# Fitting a minibinder to the edge of FadM

The binder covers a surface where an exposed β-strand runs beside a helix on FadM, a long-chain acyl-CoA thioesterase from Bacillales. The strand offers backbone hydrogen bonds, and the helix presents both hydrophobic and polar side chains. Nothing here comes from measurement: every structure and every effect is predicted.

Target sequence: MNHITELQTRYCESDALGHINSVSYFIYLEQARVNFILDSKIISNIKDWPFVLASIRCDLKRQIYINDFLLIKSFISEINQSSFKLEHEIYNKDSHELLAVGSVVIVHFNFDEQKSVVLSSDMRKKLKEFKK

Starting binder, 84 residues: GIERRFDKDGNLQVYYDYEDPNQYARAVFLKNLGGFENALIVQVFRKKDDGSESASMVAYAVSPDTDLEAEFEKRAKELIKEFQ

In silico complex, binder last:
């Protein structure tokens, strides 16, 4: 199943040369990640967010500019016992060029116990629908 | 070595020049970035054979008591090895 987030870059996200700054790439990835998790229905309520991240990687392929329209494809590459790996591909909507790729390992986590938690069978089933 | 600079908005940027003339790294520390309370963003740039430049960036979760220069050096070395 394909998951897509669409967004437009904003002037405040650019440097003096009109290039999107590095912080903004992680903002775009955050939006795609949140949209994916909500749309995949692995959680019922955003206020009960049971996930932690250790790091997020982004590899730049081509420059992103102000007023670009972006399509961000999201899919699962790995499903482990207590975590899954989410991949993002950022495209220019108009030219169809690949601009960046991102990846993140998302850990199912109990904040009271400060421990990882096994992904439920229901979560695994829903994540598998987006696995490539 | 490590060099300190400030961007146009006054944010501290820390640069690490690895001994490869075709690669360099830099970092910025930010609060409240994309699901992190405290993030260290490490960027590694590499000049390609055709003269163009590629970049890999990672945002790491860090604590308020993290030695940011030591963490940057560690992470930059890790990312530079991944490009090889």
């Amino acid at each position: 199943m394909n998951h897509i987030t669409e967004l437009q870059t904003r002037y405040c996200e650019s440097d003096a040369l009109g290039h999107i700054n590095s912080v903004s790439y992680f903002i775009y990835l955050e939006q795609a990640r949140v949209n994916f998790i909500l749309d995949s229905k692995i959680i019922s309520n955003i206020k009960d967010w049971p996930f932690v991240l250790a790091s997020i990687r982004c590899d730049l392929k081509r420059q992103i500019y102000i007023n670009d329209f972006l399509l961000i494809k999201s899919f699962i590459s790995e499903i482990n016992q207590s975590s899954f790996k989410l991949e993002h591909e950022i495209y220019n909507k108009d030219s169809h060029e690949l601009l960046a790729v991102g990846s993140v390992v998302i850990v199912h986590f109990n904040f009271d116990e400060q421990k990882s938690v096994v992904l439920s069978s229901d979560m695994r089933k829903k994540l598998k629908e987006f696995k490539k | 070595g490590i060099e300190r600079r400030f961007d146009k908005d006054g944010n501290l940027q820390v640069y690490y020049d690895y001994e490869d003339p075709n690669q360099y790294a830099r970092a910025v520390f930010l609060k409240n970035l994309g699901g992190f309370e405290n993030a260290l963003i490490v960027q590694v740039f590499r000049k390609k054979d055709d003269g163009s430049e590629s970049a890999s960036m990672v945002a790491y979760a860090v604590s308020p008591d993290t030695d940011l220069e030591a963490e940057f050096e560690k992470r930059a070395k890790e990312l530079i090895k991944e490009f090889q």

The binder's fifth strand pairs with the target strand through backbone hydrogen bonds, from binder Ala55, Met57, Ala59 and Ala61 to target Leu60, Cys58, Ile56 and Ala54, respectively. Its third and fourth strands, and the loop between them, face the target helix. Each step applies mutations to the running best binder and is judged against it.

## The paired strands and the neighbouring loop

What happens when the starting binder receives F36V, I41Q, A55F and A61G?

The predicted effect is negative, so the start remains the running best. Binder Phe36 originally lies against target Leu53, Ser55 and Ile56, and binder Ile41 against target Val23 and Phe26. Shrinking one and making the other polar may weaken this hydrophobic cover, but the model cannot place the mutant reliably, and no single mutation can be blamed.

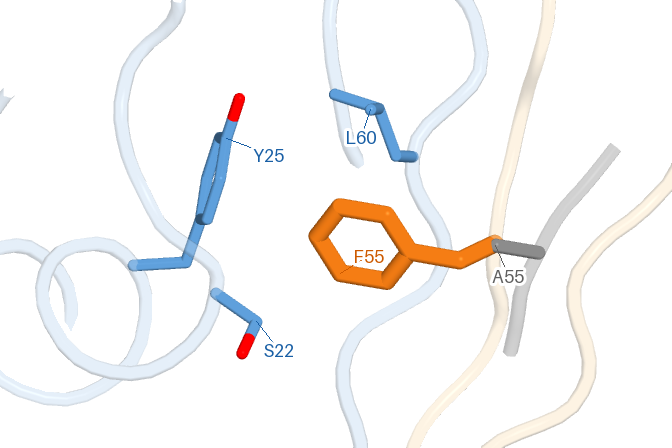
A55F near target Ser22, Tyr25 and Leu60, with the old side chain gray, the new one orange and target residues blue. Here and below, any dashes link polar atoms that lie close in one sampled model; the text counts only contacts that most of the models share.

How does the binder fare with I41F, A55V, A59M and L79W?

It is much less likely to bind, by the model, and the set is dropped. Before the step, binder Ile41 and Ala59 both touch target Phe26, while binder Ala55 meets target Leu60. All four replacements are larger, so crowding is plausible, although there is no dependable structure in which to check.

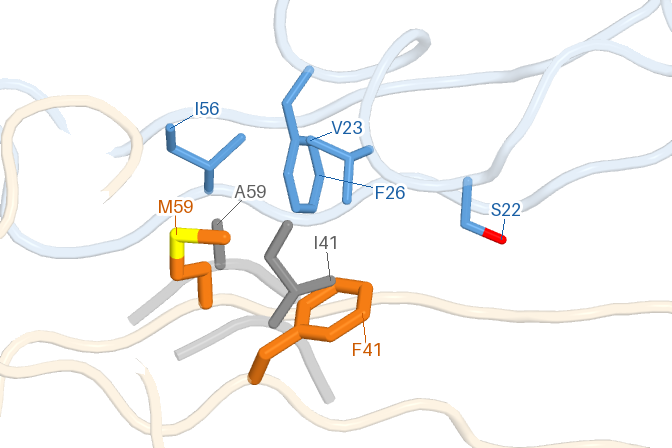
A59M and I41F beside target Ser22, Val23, Phe26 and Ile56.

What does G34A do on its own?

It brings a predicted gain and enters the running best. This loop residue keeps its backbone hydrogen bond to target Arg33 and now also rests against target Phe26 and Glu30, while binder Leu33 gives up its contact with that phenylalanine. The added methyl group probably fills a small space beside the helix, and alanine may also make the loop less flexible.

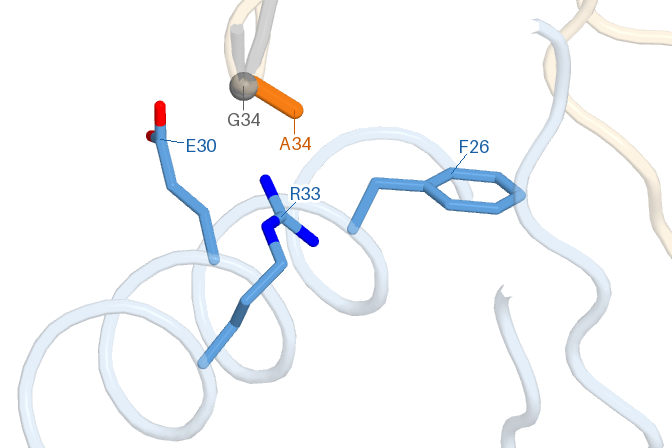
G34A with target Phe26, Glu30 and Arg33.

With binder Ala34 in place, what follows from L30W, G35K, Q43N and A55Y?

A large predicted loss follows, and none is kept. In the running best, binder Leu30 touches target Val23, binder Gln43 hydrogen-bonds to target Ser22, and the backbone of binder Gly35 bonds to target Glu30. The mutant's placement is uncertain. A shorter amide might fall short of the serine, and the loop might need glycine's freedom to turn.

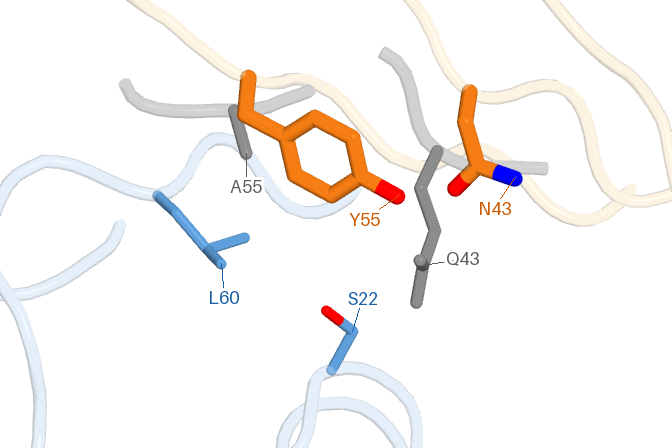
A55Y and Q43N near target Ser22 and Leu60.

What is the effect of M57W and Y60H, both on the pairing strand?

The predicted effect is strongly negative, leaving the running best as it was. Binder Met57 nestles among target Ser22, Tyr25, Phe26, Cys58 and Leu60, bridging helix and strand, while binder Tyr60 leans on target Ser55. A rigid indole may not fit where flexible methionine does, but no trustworthy complex emerges and the histidine could also contribute.

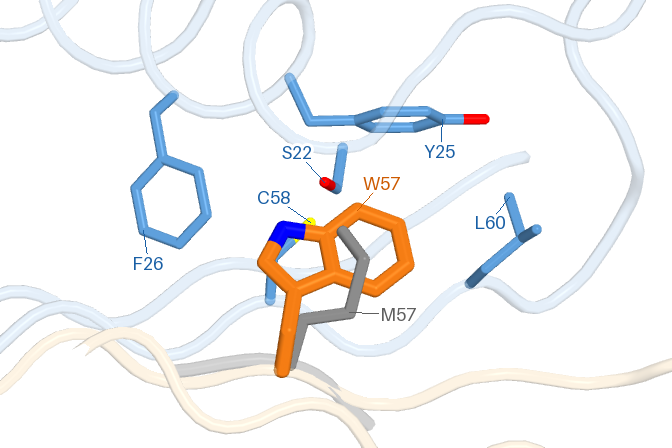
M57W among target Ser22, Tyr25, Phe26, Cys58 and Leu60.

Do L33I, I41M, A55K and L79E alter the outlook?

The prediction is about level, and they are not carried forward. Binder Lys55 adds a hydrogen bond to target Ser22, and binder Glu79 forms a salt bridge with target Arg57. Meanwhile, binder positions 30 and 41 lose touch with target Val23, and the loop sheds some packing. These changes may offset one another, particularly as exposed polar contacts must compete with water.

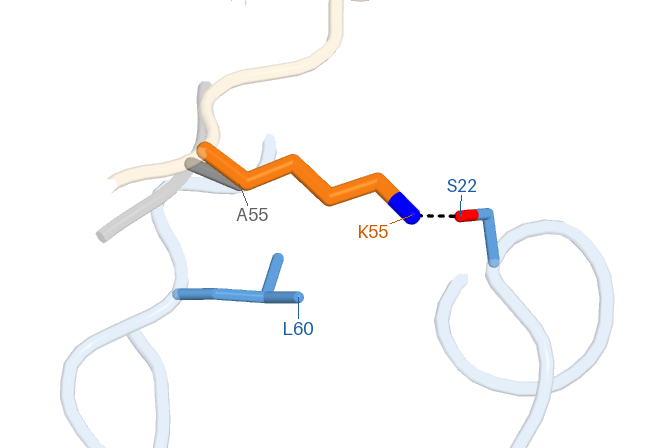
A55K beside target Ser22 and Leu60.

What comes of combining F36W, S54R, S56E and M57L?

The design becomes far less likely to bind, by the model, and is set aside without a reliable bound structure. Binder Ser56 had been hydrogen-bonded to target Asp59, so glutamate there could bring two negative charges together. Branched leucine may also fill the methionine's pocket poorly. Neither explanation is tested separately.

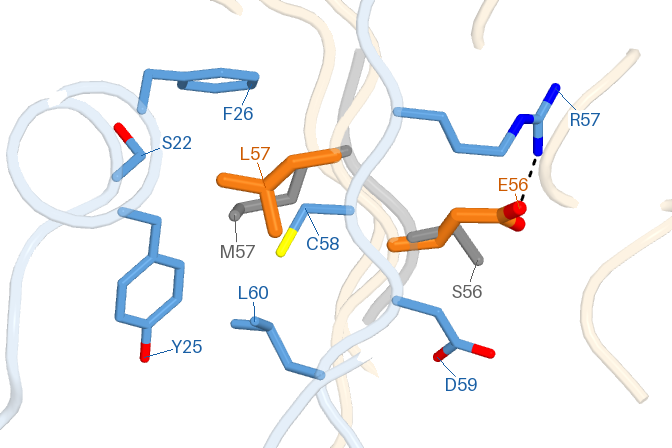
M57L and S56E with target Ser22, Tyr25, Phe26 and the strand from Arg57 to Leu60.

## The outer sheet and the loop's footprint

Does N11K, on the binder's second strand, matter?

Its predicted effect is roughly neutral, and binder Asn11 stays. Neither asparagine nor lysine makes a lasting contact with the target, which fits the lack of response to the added charge.

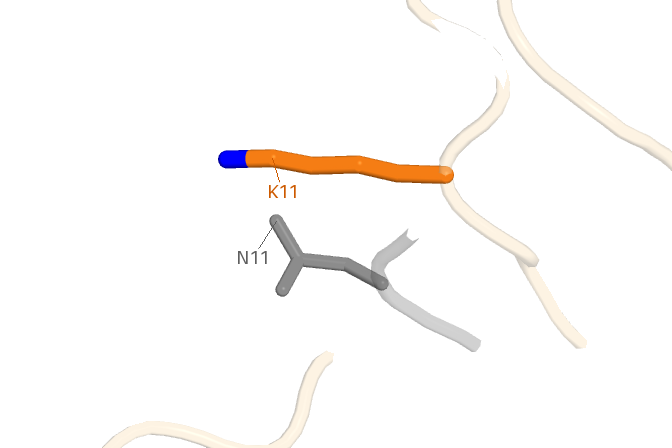
N11K, with no target residue close enough to be drawn.

How does the interface respond to A34M, G35I, F36Y and S56N?

The result is a predicted loss, so the running best stands. The loop leaves its backbone bonds to target Glu30 and Arg33 for different partners: binder Met34 meets target Ser55 and Ile56, binder Ile35 meets target Trp49, and binder Tyr36 meets target Phe111. Binder Asn56 still bonds to target Asp59, but binder Met57 loses target Leu60. The new contacts apparently do not repay the loss of the old ones.

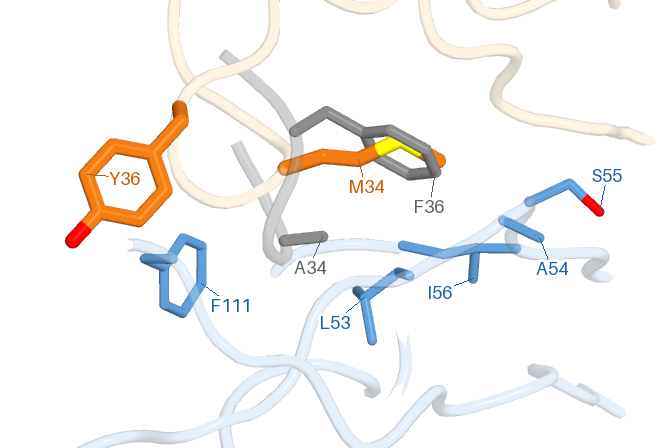
A34M and F36Y, with the old binder laid onto the new pose, near target Leu53 to Ile56 and Phe111.

And if the mutations are F36V, S54M, A61F and L79Y?

The model predicts a large loss, and they are discarded. Binder Phe36 spans target Leu53 through Ile56, a stretch that valine is probably too small to cover. A ring at binder position 61 might also disturb its backbone bond to target Ala54. Both ideas rest on the earlier contacts, since the mutant finds no convincing position.

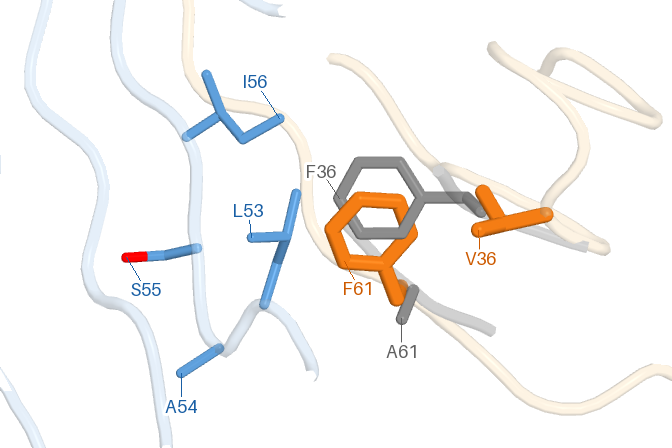
F36V and A61F along target Leu53, Ala54, Ser55 and Ile56.

## Around target Ser22 and Leu60

What do L33I and A55E do together?

Their predicted effect is positive, and both join the running best. Binder Glu55 adds a hydrogen bond to target Ser22 while keeping the backbone bond and packing with target Leu60. Binder Ile33 touches target Val23 and Ile27, as leucine did, and the loop loses some packing with target Glu30 and Ala54. The new bond is a tempting explanation, but the mutations are not separated, and lysine made a similar bond in an earlier set with no net gain.

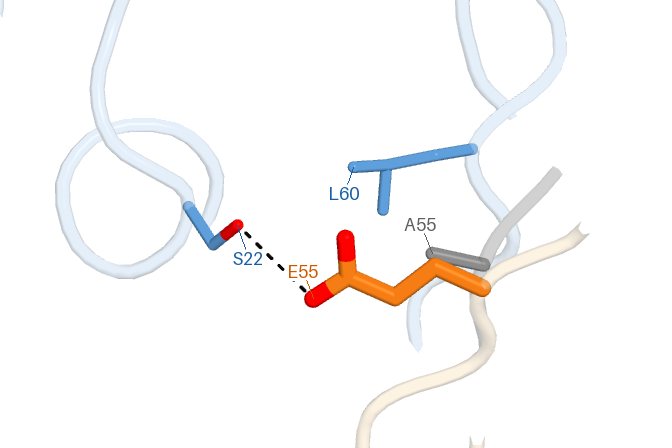
A55E next to target Ser22 and Leu60.

Where do Q43Y, E55Q, M57I and Y60F take the design?

They make it much less likely to bind, by the model, and are not adopted. Binder Gln55 retains only its backbone bond to target Leu60, binder Ile57 misses target Tyr25, and binder Ile33 parts from target Ile27. Binder Phe60 still meets target Ser55. Since the backbone pairing survives, poorer side-chain fit against the helix is a likely cause.

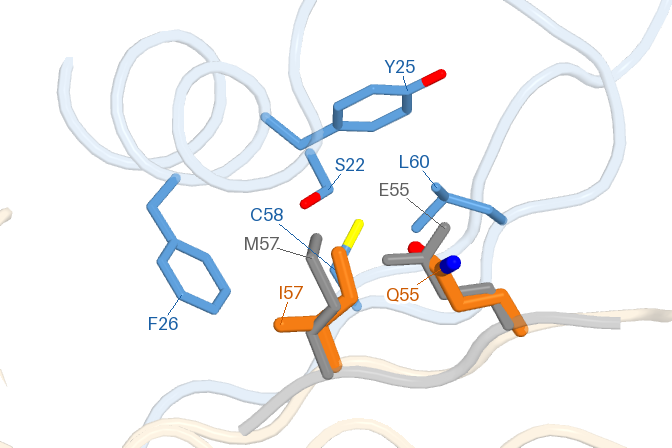
M57I and E55Q with target Ser22, Tyr25, Phe26, Cys58 and Leu60.

What if two binder glutamates change, through E55W and E82Q?

There is a predicted loss, and both glutamates stay. Tryptophan spreads over target Ser22, Tyr25, Cys58 and Leu60 but lacks the hydrogen bond to the serine. Binder Ile41, Met57 and Tyr60 lose target Val23, Leu60 and Ser55, respectively, suggesting that the ring displaces other packing. Binder Gln82 also trades a salt bridge with target Arg57 for a hydrogen bond, so either mutation could be responsible.

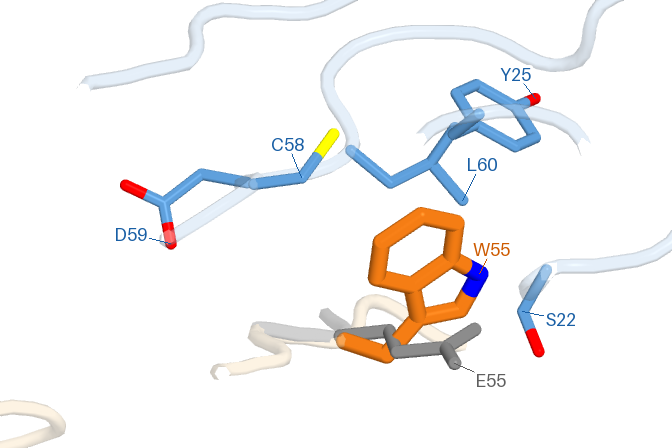
E55W beside target Ser22, Tyr25, Cys58, Asp59 and Leu60.

## Target Phe26, the strand and the rim

How does the set R5K, I41L, A59L and F83L compare?

This design is more likely to bind, by the model, and becomes the running best. Binder Leu41 and Leu59 both touch target Phe26, the former giving up target Val23 and the latter keeping the backbone bond to target Ile56. Binder Leu83 only grazes target Arg57, while binder Leu79 now settles against it; binder Lys5 has no steady partner on the target. The leucines may enclose the aromatic ring more snugly, though the gain belongs to the whole set.

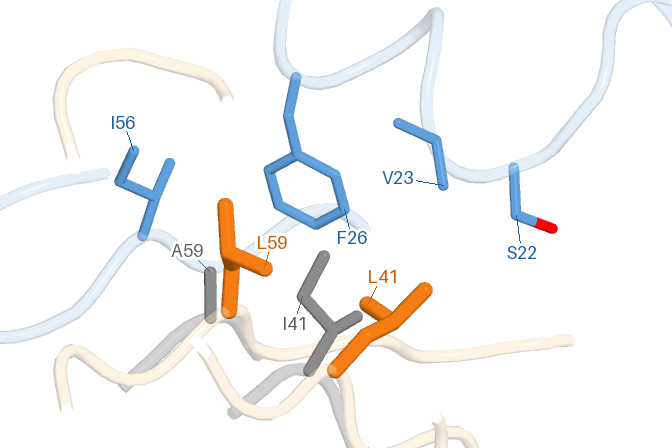
A59L and I41L near target Ser22, Val23, Phe26 and Ile56.

What difference do Y15P and A61S make?

The prediction hardly moves, and neither is retained. Binder Ser61 preserves alanine's backbone bond and packing with target Ala54, although binder Ala34 slips off target Phe26. Binder position 15 makes no regular target contact. Proline often disrupts a strand, but no net penalty shows here.

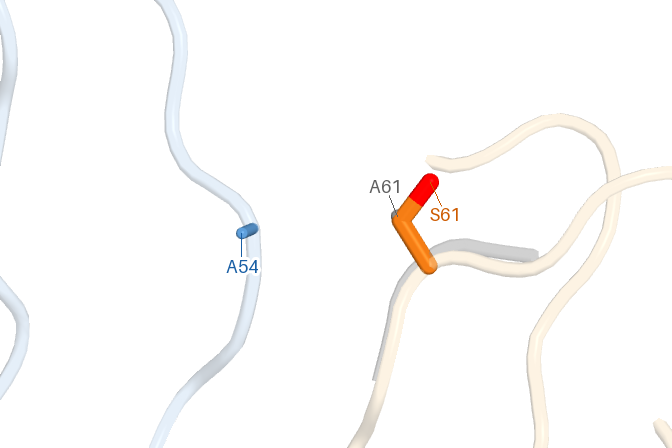
A61S beside target Ala54.

What results from two alanine mutations, S56A and K81A?

The predicted effect is negative, and the running best is unchanged. Binder Ala56 has no hydroxyl to bond with target Asp59. The bond from binder Glu55 to target Ser22 also disappears, as does the contact of binder Leu79 with target Arg57. Binder position 81 has no stable target contact, making S56A the likelier cause, though an indirect effect of K81A remains possible.

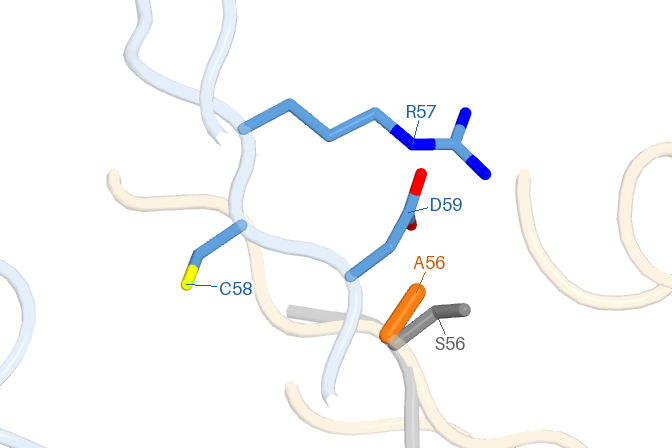
S56A opposite target Arg57, Cys58 and Asp59.

How does N11K behave in the present running best?

Again there is no appreciable predicted change, and it is left out. Binder position 11 still makes no persistent contact with the target, whichever side chain it carries.

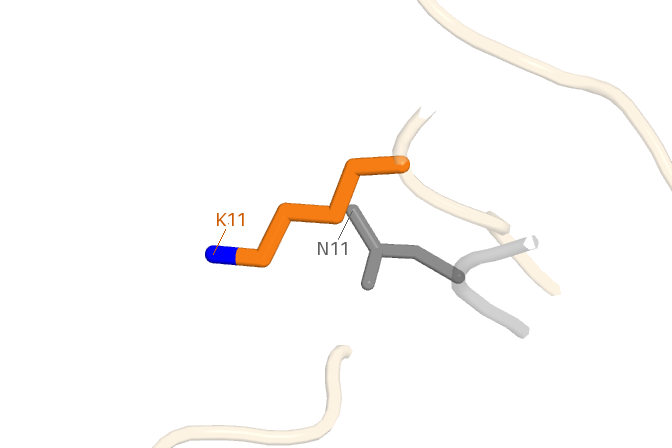
N11K on the binder, with no target residue near enough to show.

What is expected from E55G, M57I, L59Q and E82D?

The predicted loss is large, and the set is rejected. No credible complex is available, but the old contacts suggest several costs. Glycine removes the side chain that reaches target Ser22, isoleucine changes the fit between helix and strand, glutamine puts a polar group by target Phe26, and aspartate may be too short for target Arg57.

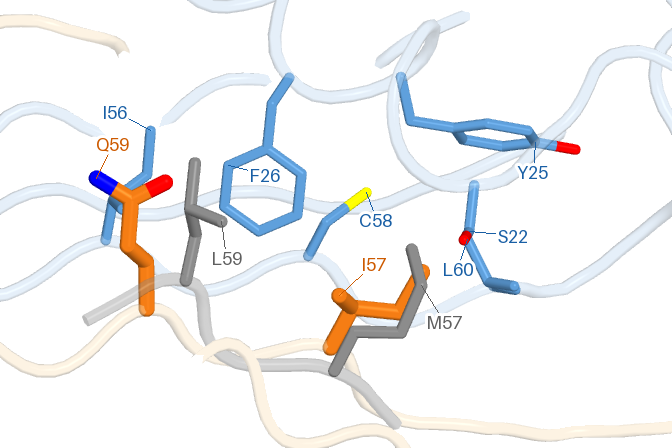
M57I and L59Q among target Ser22, Tyr25, Phe26, Ile56, Cys58 and Leu60.

How do Q43F and L83V play out?

The binder is less likely to bind, by the model, so neither is kept. Binder Gln43 hydrogen-bonds to target Ser22, whereas phenylalanine finds no steady partner. Binder Val83, like leucine, merely brushes target Arg57, but binder Leu79 loses its contact with that arginine. Either lost interaction could contribute.

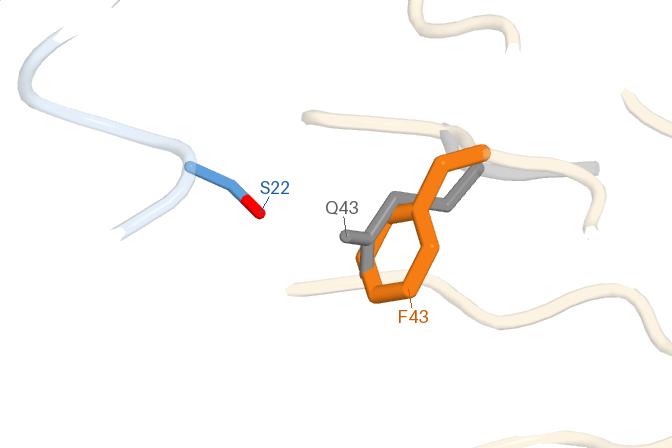
Q43F near target Ser22.

## The whole interface

The overall best design comes from the step with R5K, I41L, A59L and F83L, and also carries G34A, L33I and A55E. It shows a large predicted gain over the start, and its interface is modelled with confidence.

Final binder: GIERKFDKDGNLQVYYDYEDPNQYARAVFLKNIAGFENALLVQVFRKKDDGSESESMVLYAVSPDTDLEAEFEKRAKELIKELQ

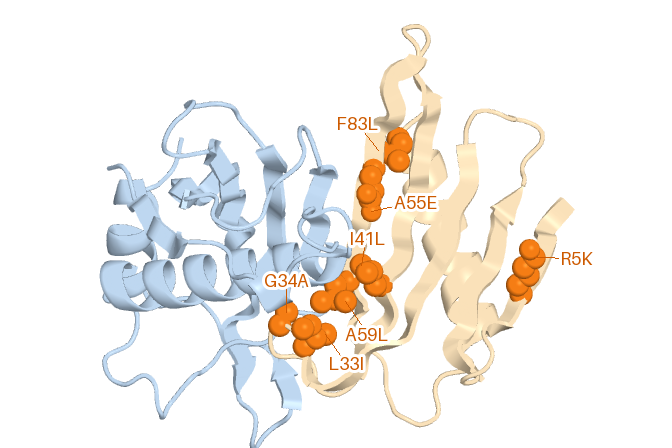
The final complex, with the target pale blue, the binder pale orange and side chains that differ from the start as orange spheres.

The predictions favor a binder whose positions 55, 57, 59 and 61 pair with the target's exposed strand while side chains reach across to its helix. Flexible methionine suits binder position 57, at the centre. Every set placing tryptophan, leucine or isoleucine there brings a large predicted loss, although always alongside other mutations. Aliphatic side chains at binder positions 30, 33, 41 and 59 cover the hydrophobic patch of target Val23, Phe26 and Ile27.

In the binder's loop, the favored arrangement is Ala34, Gly35 and Phe36: two small residues whose backbones bond to target Arg33 and Glu30, then a ring lying over the target strand. Alanine at 34 is the only predicted improvement traced to a single mutation.

At the rim, the predictions favor matched polar partners: binder Gln43 and Glu55 for target Ser22, binder Ser56 for target Asp59, and binder Glu82 for target Arg57. On the evidence of combined mutations, they argue against removing these partners, putting glutamine at binder position 41 or 59, filling the loop with bulky residues, or adding aromatic rings at binder positions 43, 55 and 61.